# Nanobody variants against a Hyphomicrobiales transcriptional regulator

Target, a transcriptional regulator from Hyphomicrobiales (possibly a single domain): MNRFEFIDRTHINPQTLEVWLQEEWLLPNAASTDMEFSDIDVARAALILDLKERLGVNDEGVGVILHLVDQVHGLRQFAASLMSTTSDEAIGKVGSSQL

Starting nanobody, numbered sequentially rather than by an antibody scheme: QVQLQESGGGLVQPGGSLRLSCAASGFTSSAYYMRWYRQAPGEEREFVAFISSKGRRINYADSVKGRFTISRDNGKNTLYLQMNSLKPEDTAVYFCVATSLKGNPSWGQGTQVTVSS

Predicted complex (target, then binder):
């Protein structure tokens, strides 16, 4: 979705988005030269709002939390990669062998 | 009014290396996302690499990961692409792209990279 649609979906003002982009709390799609965002970015914006507005987390705390969230996503992708490799072997080979 | 000038392209043998540079001028702010794109004859422009304004976030296309390294020198307003282990498939015109935080992209004119024996 473009910048306008993203602001509409998240209900953040344009100045807030610019600050979050400058802090690199949000990043646009790497492969698009247009300012494009996804539903993952909408969820991340909702998290930032929740941390700041409902939980009262300061900017330093938001930065730490987002860093940790990124580390969790990286570990989950690594684990999923290992599971996908194991699953492919199990499905193709084990099913045939157990006849 | 942002202007981008790529340089460092040329002819290289497979397995060789090249370093592309992109000199940026006319910026009124230091906050820009920088990208490399490439276009082979008869093909669509293809994403190669991304670096965030502060250089803390970097992404690569799968086809170049592990062989290419994007970097930037914000003191010189210059973007770099180190290309190692070059393949014939890497033959293309390489474009530097700068995107402001407001989403306005600016494109360079491109530099030709040819990988051939």
């Amino acid at each position: 979705m473009n910048r306008f649609e993203f602001i509409d979906r998240t209900h953040i003002n344009p100045q807030t988005l610019e600050v979050w982009l400058q802090e690199e709390w949000l990043l646009p799609n790497a492969a698009s030269t247009d300012m494009e965002f996804s539903d993952i970015d909408v969820a991340r914006a909702a998290l930032i709002l929740d941390l700041k507005e409902r939980l009262g987390v300061n900017d330093e705390g938001v930065g730490v939390i987002l860093h940790l969230v990124d580390q969790v996503h990286g570990l989950r992708q690594f684990a999923a990669s290992l599971m996908s490799t194991t699953s492919d072997e199990a499905i193709g080979k084990v099913g045939s062998s157990q006849l | 009014q942002v202007q981008l000038q790529e340089s460092g392209g040329g002819l290289v043998q497979p397995g060789g290396s090249l370093r592309l540079s992109c000199a940026a001028s006319g910026f009124t702010s230091s906050a820009y996302y920088m990208r490399w794109y490439r276009q082979a004859p008869g093909e669509e422009r293809e994403f190669v690499a991304f670096i965030s304004s502060k250089g803390r976030r970097i992404n690569y296309a799968d086809s170049v990961k592990g062989r290419f390294t994007i970097s930037r020198d914000n003191g010189k307003n210059t973007l770099y692409l180190q290309m190692n282990s070059l393949k014939p498939e890497d033959t293309a015109v390489y474009f530097c792209v700068a995107t402001s935080l407001k989403g306005n992209p600016s494109w360079g004119q491109g530099t030709q990279v040819t990988v051939s024996s």

All structures and effects on binding described here were computed, and none was measured in a laboratory.

## CDR2 positions 50 and 52, with CDR3

The first variant combined S52K in CDR2 with G103L in CDR3 and was predicted to bind much more weakly than the starting design, which remained the incumbent. Binder S52 had hydrogen-bonded to target E24 and rested against L27, while binder G103 had only grazed target M35. The variant could not be placed reliably on the target. Both edits enlarged small residues, so crowding was plausible at either site.

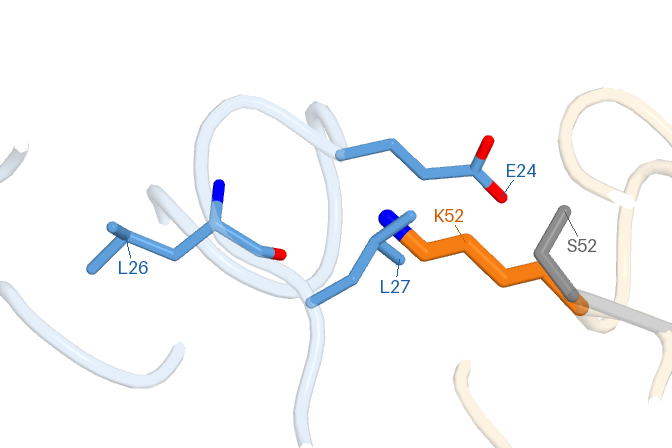
S52K near target E24, L26 and L27, superimposed on the earlier pose, with the old side chain gray, the new one orange and target residues blue. Throughout, dashed lines are the polar contacts of just the one model drawn; the discussion ignores those that don't recur across predictions.

F50I with G103V ranked lower than the incumbent. The ring of binder F50 had lain against target A30, and no dependable binding geometry emerged after the edits. Isoleucine may have covered that alanine less well than a flat ring, or valine may have restricted a CDR3 backbone that glycine left flexible.

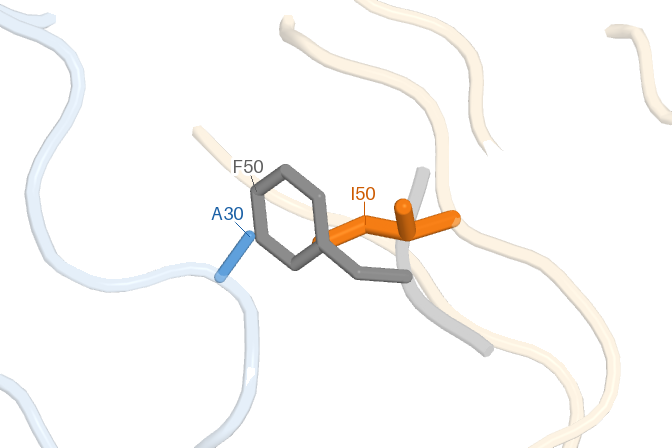
F50I beside target A30.

Predicted binding was far weaker for F50M with the CDR3 edit L101F. In the incumbent, binder L101 had nestled against target L21 and Q22, with its backbone hydrogen-bonded to R3. Both replacements were hydrophobic, yet the modelled complex was uncertain. Shape therefore seemed to matter as well as hydrophobicity, although the responsible position could not be identified.

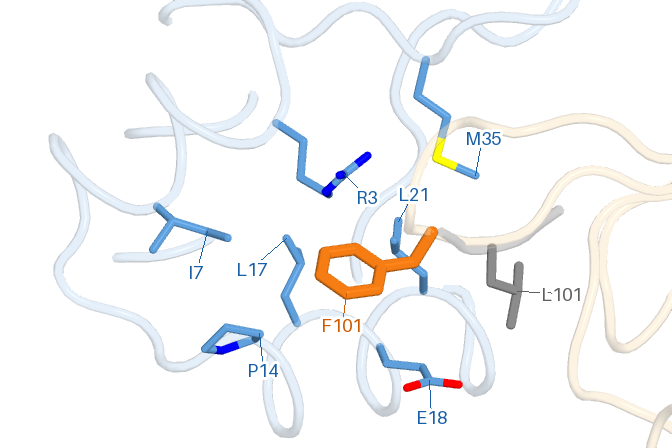
L101F among target R3, E18, L21, M35 and neighboring residues.

## Around target L21, E24 and T33

Pairing L101F with Y33W in CDR1 gave a variant that ranked lower. Binder F101 kept the leucine's contacts with target R3, L21 and Q22. At binder position 33, tyrosine had touched target L27 and P28, whereas tryptophan touched L21, P28 and M35. In CDR2, K54 gained a salt bridge to target E23 and R56 lost its bridge to E24. Two larger rings converging on target L21 may have shifted the fit unfavorably.

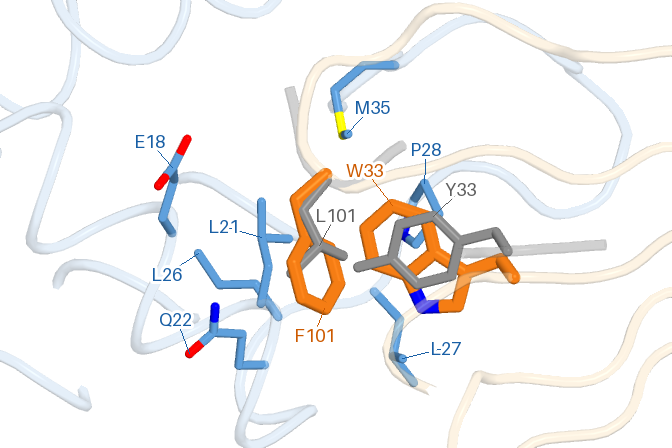
L101F and Y33W with target E18, L21, Q22, L26, L27, P28 and M35.

S52T alone left predicted binding essentially unchanged, and the incumbent was kept. Threonine preserved the hydrogen bond to target E24 and the contact with L27, and added some packing against E24. The site evidently had room for a methyl group when the hydroxyl was retained, but the extra contact brought no clear benefit.

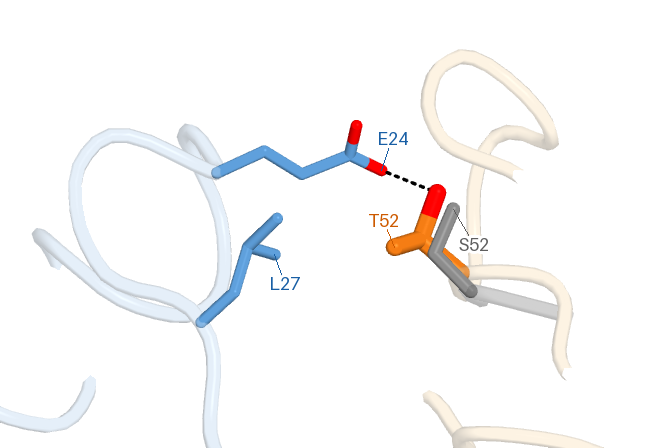
S52T beside target E24 and L27.

The CDR3 edits G103R and P105S together ranked far lower. Binder P105 had rested on target T33, and G103 had lain at the edge of target M35. The variant had no reliable pose from which to read new contacts. Every replacement of G103 so far had accompanied a predicted loss, which suggested little tolerance for a side chain there, though each had come with a second edit.

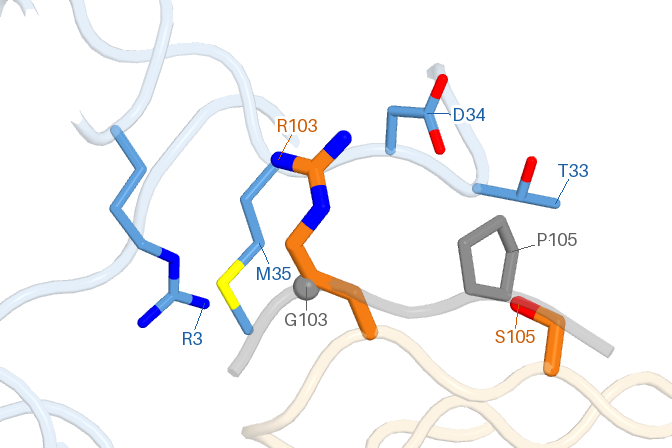
G103R and P105S near target R3, T33, D34 and M35.

A variant carrying R35I in CDR1 and L101V was predicted to bind more weakly. Binder R35 had hydrogen-bonded to the backbone of target N29, A30 and S32 and lain against A30 and T33. Isoleucine could not supply those side-chain hydrogen bonds, and valine had less reach than leucine toward target L21 and Q22. Either could explain the result, but the variant's placement was too uncertain to tell.

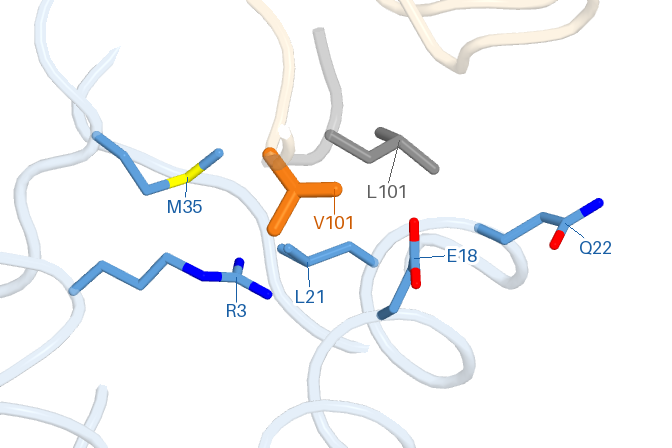
L101V, superimposed on the earlier pose, near target R3, E18, L21, Q22 and M35.

S53P in CDR2 with P105S was predicted to bind more tightly, and this variant became the incumbent. Binder S105 exchanged the proline's packing on target T33 for a hydrogen bond to that residue's backbone. Binder P53, like the serine before it, only brushed target E24, and the salt bridge from binder R56 to E24 was lost. The new hydrogen bond may have helped, as may a stiffer CDR2, but the edits were not separated. The result also made G103R the likelier liability in the earlier pairing with P105S.

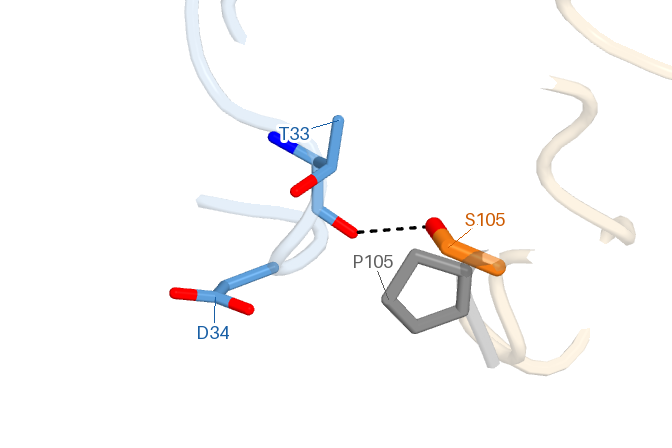
P105S beside target T33 and D34.

## CDR2 and the acidic surface

K54D with K102Y ranked far below the new incumbent. Binder K54 had lain against target E24 and hydrogen-bonded to it through the backbone, while binder K102 in CDR3 had contacted target E18. No trustworthy arrangement was found for the variant. The edits removed positive charges from beside glutamates and put a negative one near target E23 and E24, so poorer charge complementarity was a reasonable inference.

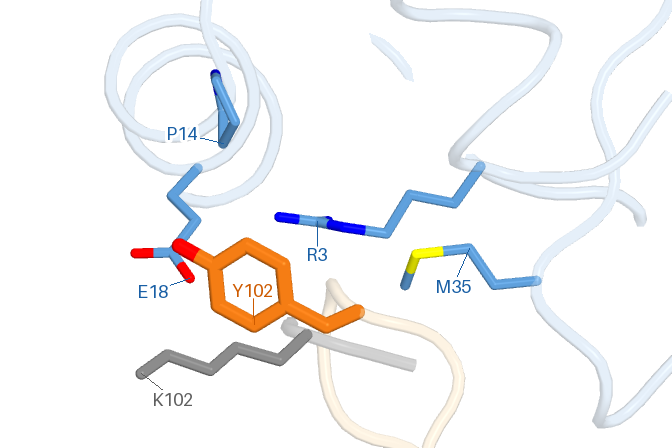
K102Y, superimposed on the earlier pose, near target R3, P14, E18 and M35.

S52T, now on the background carrying P53 and S105, ranked about level with the incumbent and was not carried forward. Serine and threonine each hydrogen-bonded to target E24. As before, the two small hydroxyl-bearing residues appeared interchangeable.

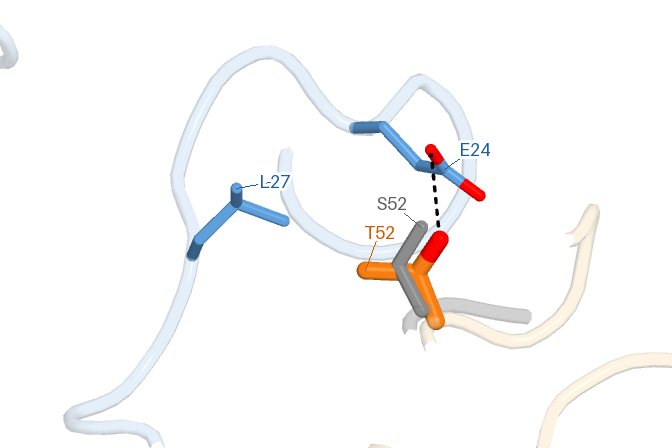
S52T with target E24 and L27.

For S52E with G55S, the prediction was much weaker binding. Binder S52 had been hydrogen-bonded to target E24, which G55 only skirted, and the variant lacked a well-defined pose. Glutamate would have replaced a hydrogen-bond donor with a larger group bearing the same charge as E24. Serine at position 55 may also have disturbed the CDR2 turn.

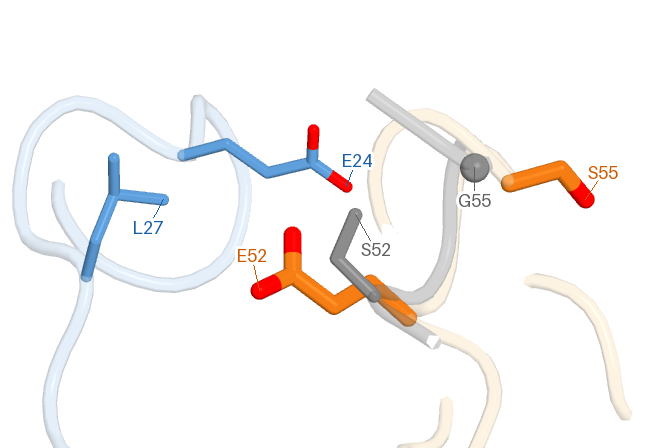
S52E and G55S near target E24 and L27.

Combining F50P with G55L produced a variant that ranked much lower. Binder P50 still touched target A30, while L55 made no persistent contact with the target. Binder R35 lost its hydrogen bonds to the backbone of target N29 and A30, along with its packing on T33. New contacts from binder Y33 to target L21 and L27, and from binder K54 to target E23, did not compensate. Proline may have distorted the strand beside R35, although the loss of the glycine could also have contributed.

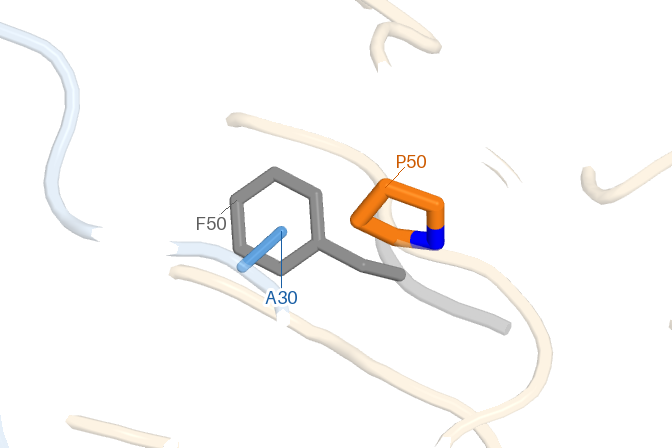
F50P beside target A30.

The single CDR2 edit R57Y was predicted to bind more tightly and was adopted into the incumbent. Arginine had contacted target L27. Tyrosine lay against both L27 and E24 and hydrogen-bonded to target D70, while binder R56 gained packing on E24. The ring probably covered this patch better than a flexible chain did. It also removed a positive charge that, in the starting design, had paired with target D70 but sat close to target R44.

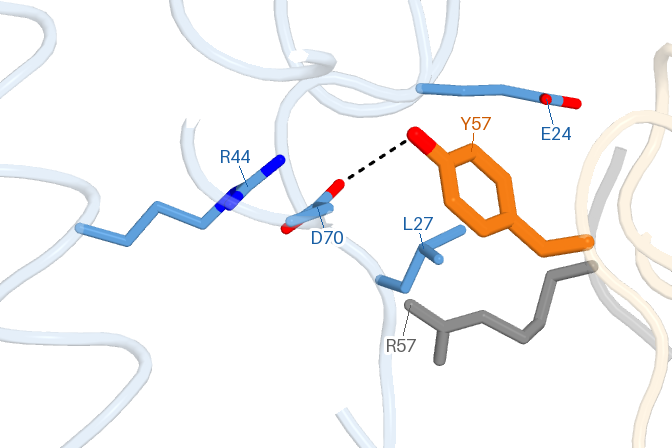
R57Y among target E24, L27, R44 and D70.

## CDR3 and CDR1 beside target E18 and L21

L101P with K102L ranked far lower. Binder position 101 lost its packing on target L21 and Q22, with the proline touching E18 instead. Binder L102 still contacted target E18 but could not form the lysine's salt bridge. Binder Y33 gained packing on target L21 and hydrogen bonds to the backbone of L21 and L26. These gains apparently did not offset the loss of a hydrophobic anchor and a charge pair.

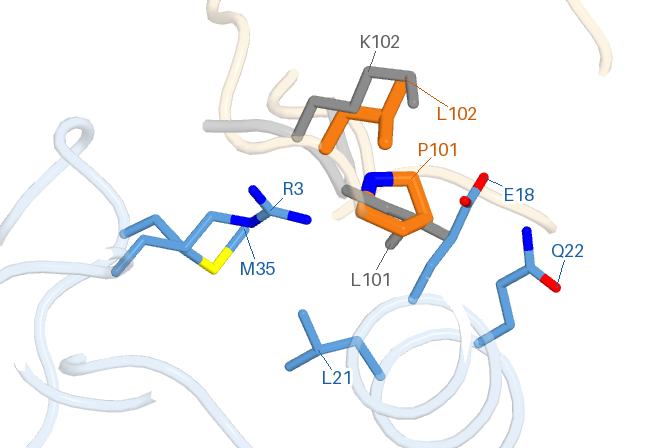
L101P and K102L with target R3, E18, L21, Q22 and M35.

The CDR1 edits S29F and Y33F ranked higher together, and both were carried forward. Binder position 29 had no lasting target contact as either residue. At binder position 33, tyrosine had touched target P28 and M35, whereas phenylalanine touched L21 and P28. Binder S52 gained packing on target E24, binder L101 reached target E18, and the backbone of binder K102 hydrogen-bonded to target R3. A ring without a hydroxyl may have suited this nonpolar patch better than tyrosine or the bulkier tryptophan, but an indirect effect of F29 could not be excluded.

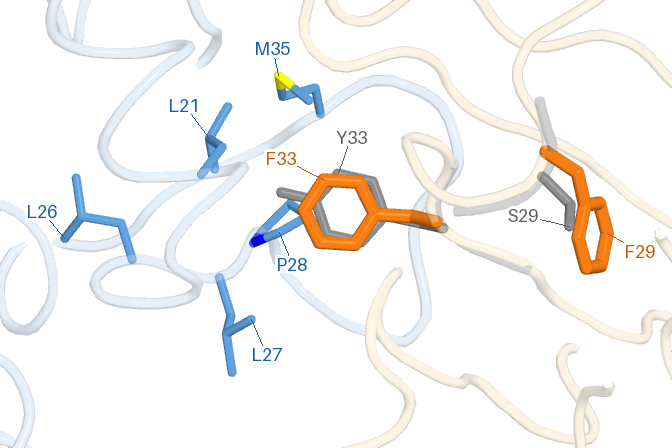
Y33F and S29F, with target L21, L26, L27, P28 and M35.

## CDR2 over target E24 and L27

Much weaker binding was predicted for S52L with Y57W. In the incumbent, binder S52 had hydrogen-bonded to target E24, and binder Y57 had covered E24 and L27. The variant's position on the target was unresolved. Leucine lacked the hydroxyl, and both edits added bulk over the same patch. The result fitted the poor showing of variants with lysine or glutamate at position 52, and left the effect of tryptophan alone unknown.

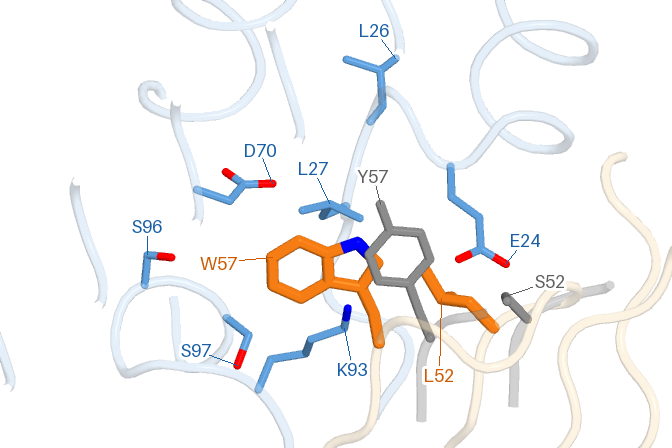
Y57W and S52L with target E24, L26, L27, D70 and other nearby residues.

Y57L by itself ranked lower than the incumbent. Leucine kept the contact with target L27 but lost the tyrosine's packing on E24, while binder F33 gained contact with L27. Like the original arginine, leucine touched only part of the patch, which suggested that a broad ring spanning both target residues was the useful feature.

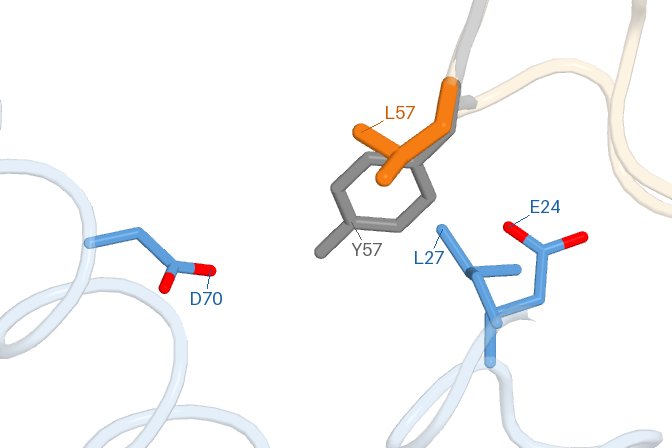
Y57L near target E24, L27 and D70.

Y57F with S105T was predicted to bind about as tightly as the incumbent, which was retained. Binder F57 covered target E24 and L27 as tyrosine had. Binder T105 kept the hydrogen bond to the backbone of target T33 and added packing on that residue. Unless the edits offset each other, the hydroxyl at position 57 was dispensable and the methyl at 105 was tolerated.

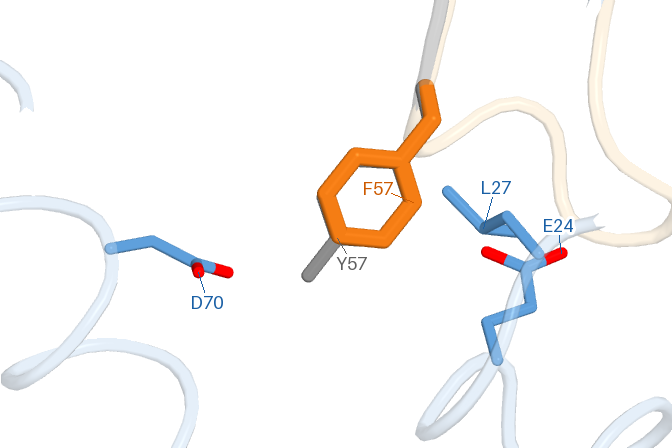
Y57F near target E24, L27 and D70.

## The complex and the target's preferences

The best design carried S29F, Y33F, S53P, R57Y and P105S. It ranked far higher than the starting nanobody, and its interface was modelled with confidence.

Final sequence: QVQLQESGGGLVQPGGSLRLSCAASGFTFSAYFMRWYRQAPGEEREFVAFISPKGRYINYADSVKGRFTISRDNGKNTLYLQMNSLKPEDTAVYFCVATSLKGNSSWGQGTQVTVSS

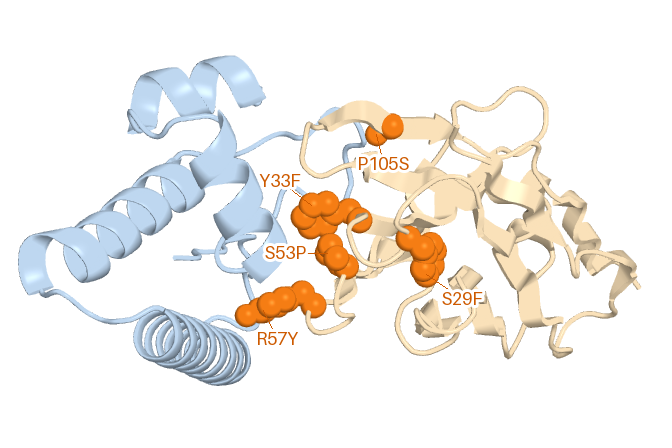
The whole final complex, with the target pale blue, the binder pale orange and side chains that differ from the start as orange spheres.

The predictions favored a binder that gripped the backbone of the target loop from N29 to T33 with polar side chains. Binder R35 hydrogen-bonded to target N29, A30 and S32, framework Y37 to target A31, and a small hydroxyl-bearing residue at binder position 105 to target T33. Binder F47, F50 and N59 packed around target A30. Of these, Y37, F47 and N59 were never varied.

Around target E24, the preferred residues were serine or threonine at binder position 52 and tyrosine or phenylalanine at 57, where the ring also covered target L27. Binder K54, R56 and K102 supplied positive charges for target E23, E24 and E18, respectively. Phenylalanine at binder position 33 and leucine at 101 met the nonpolar surface around target L21. Binder P53 and F29 accompanied predicted gains, but their individual contributions remained unknown.

The predictions argued against large residues at binder position 52, acidic residues facing target E24, and nonaromatic residues at 57. Variants that replaced binder R35, F50, G55, L101, K102 or G103 also ranked lower. Apart from position 57, these cautions rested on paired edits, so they applied more firmly to the combinations than to any single residue.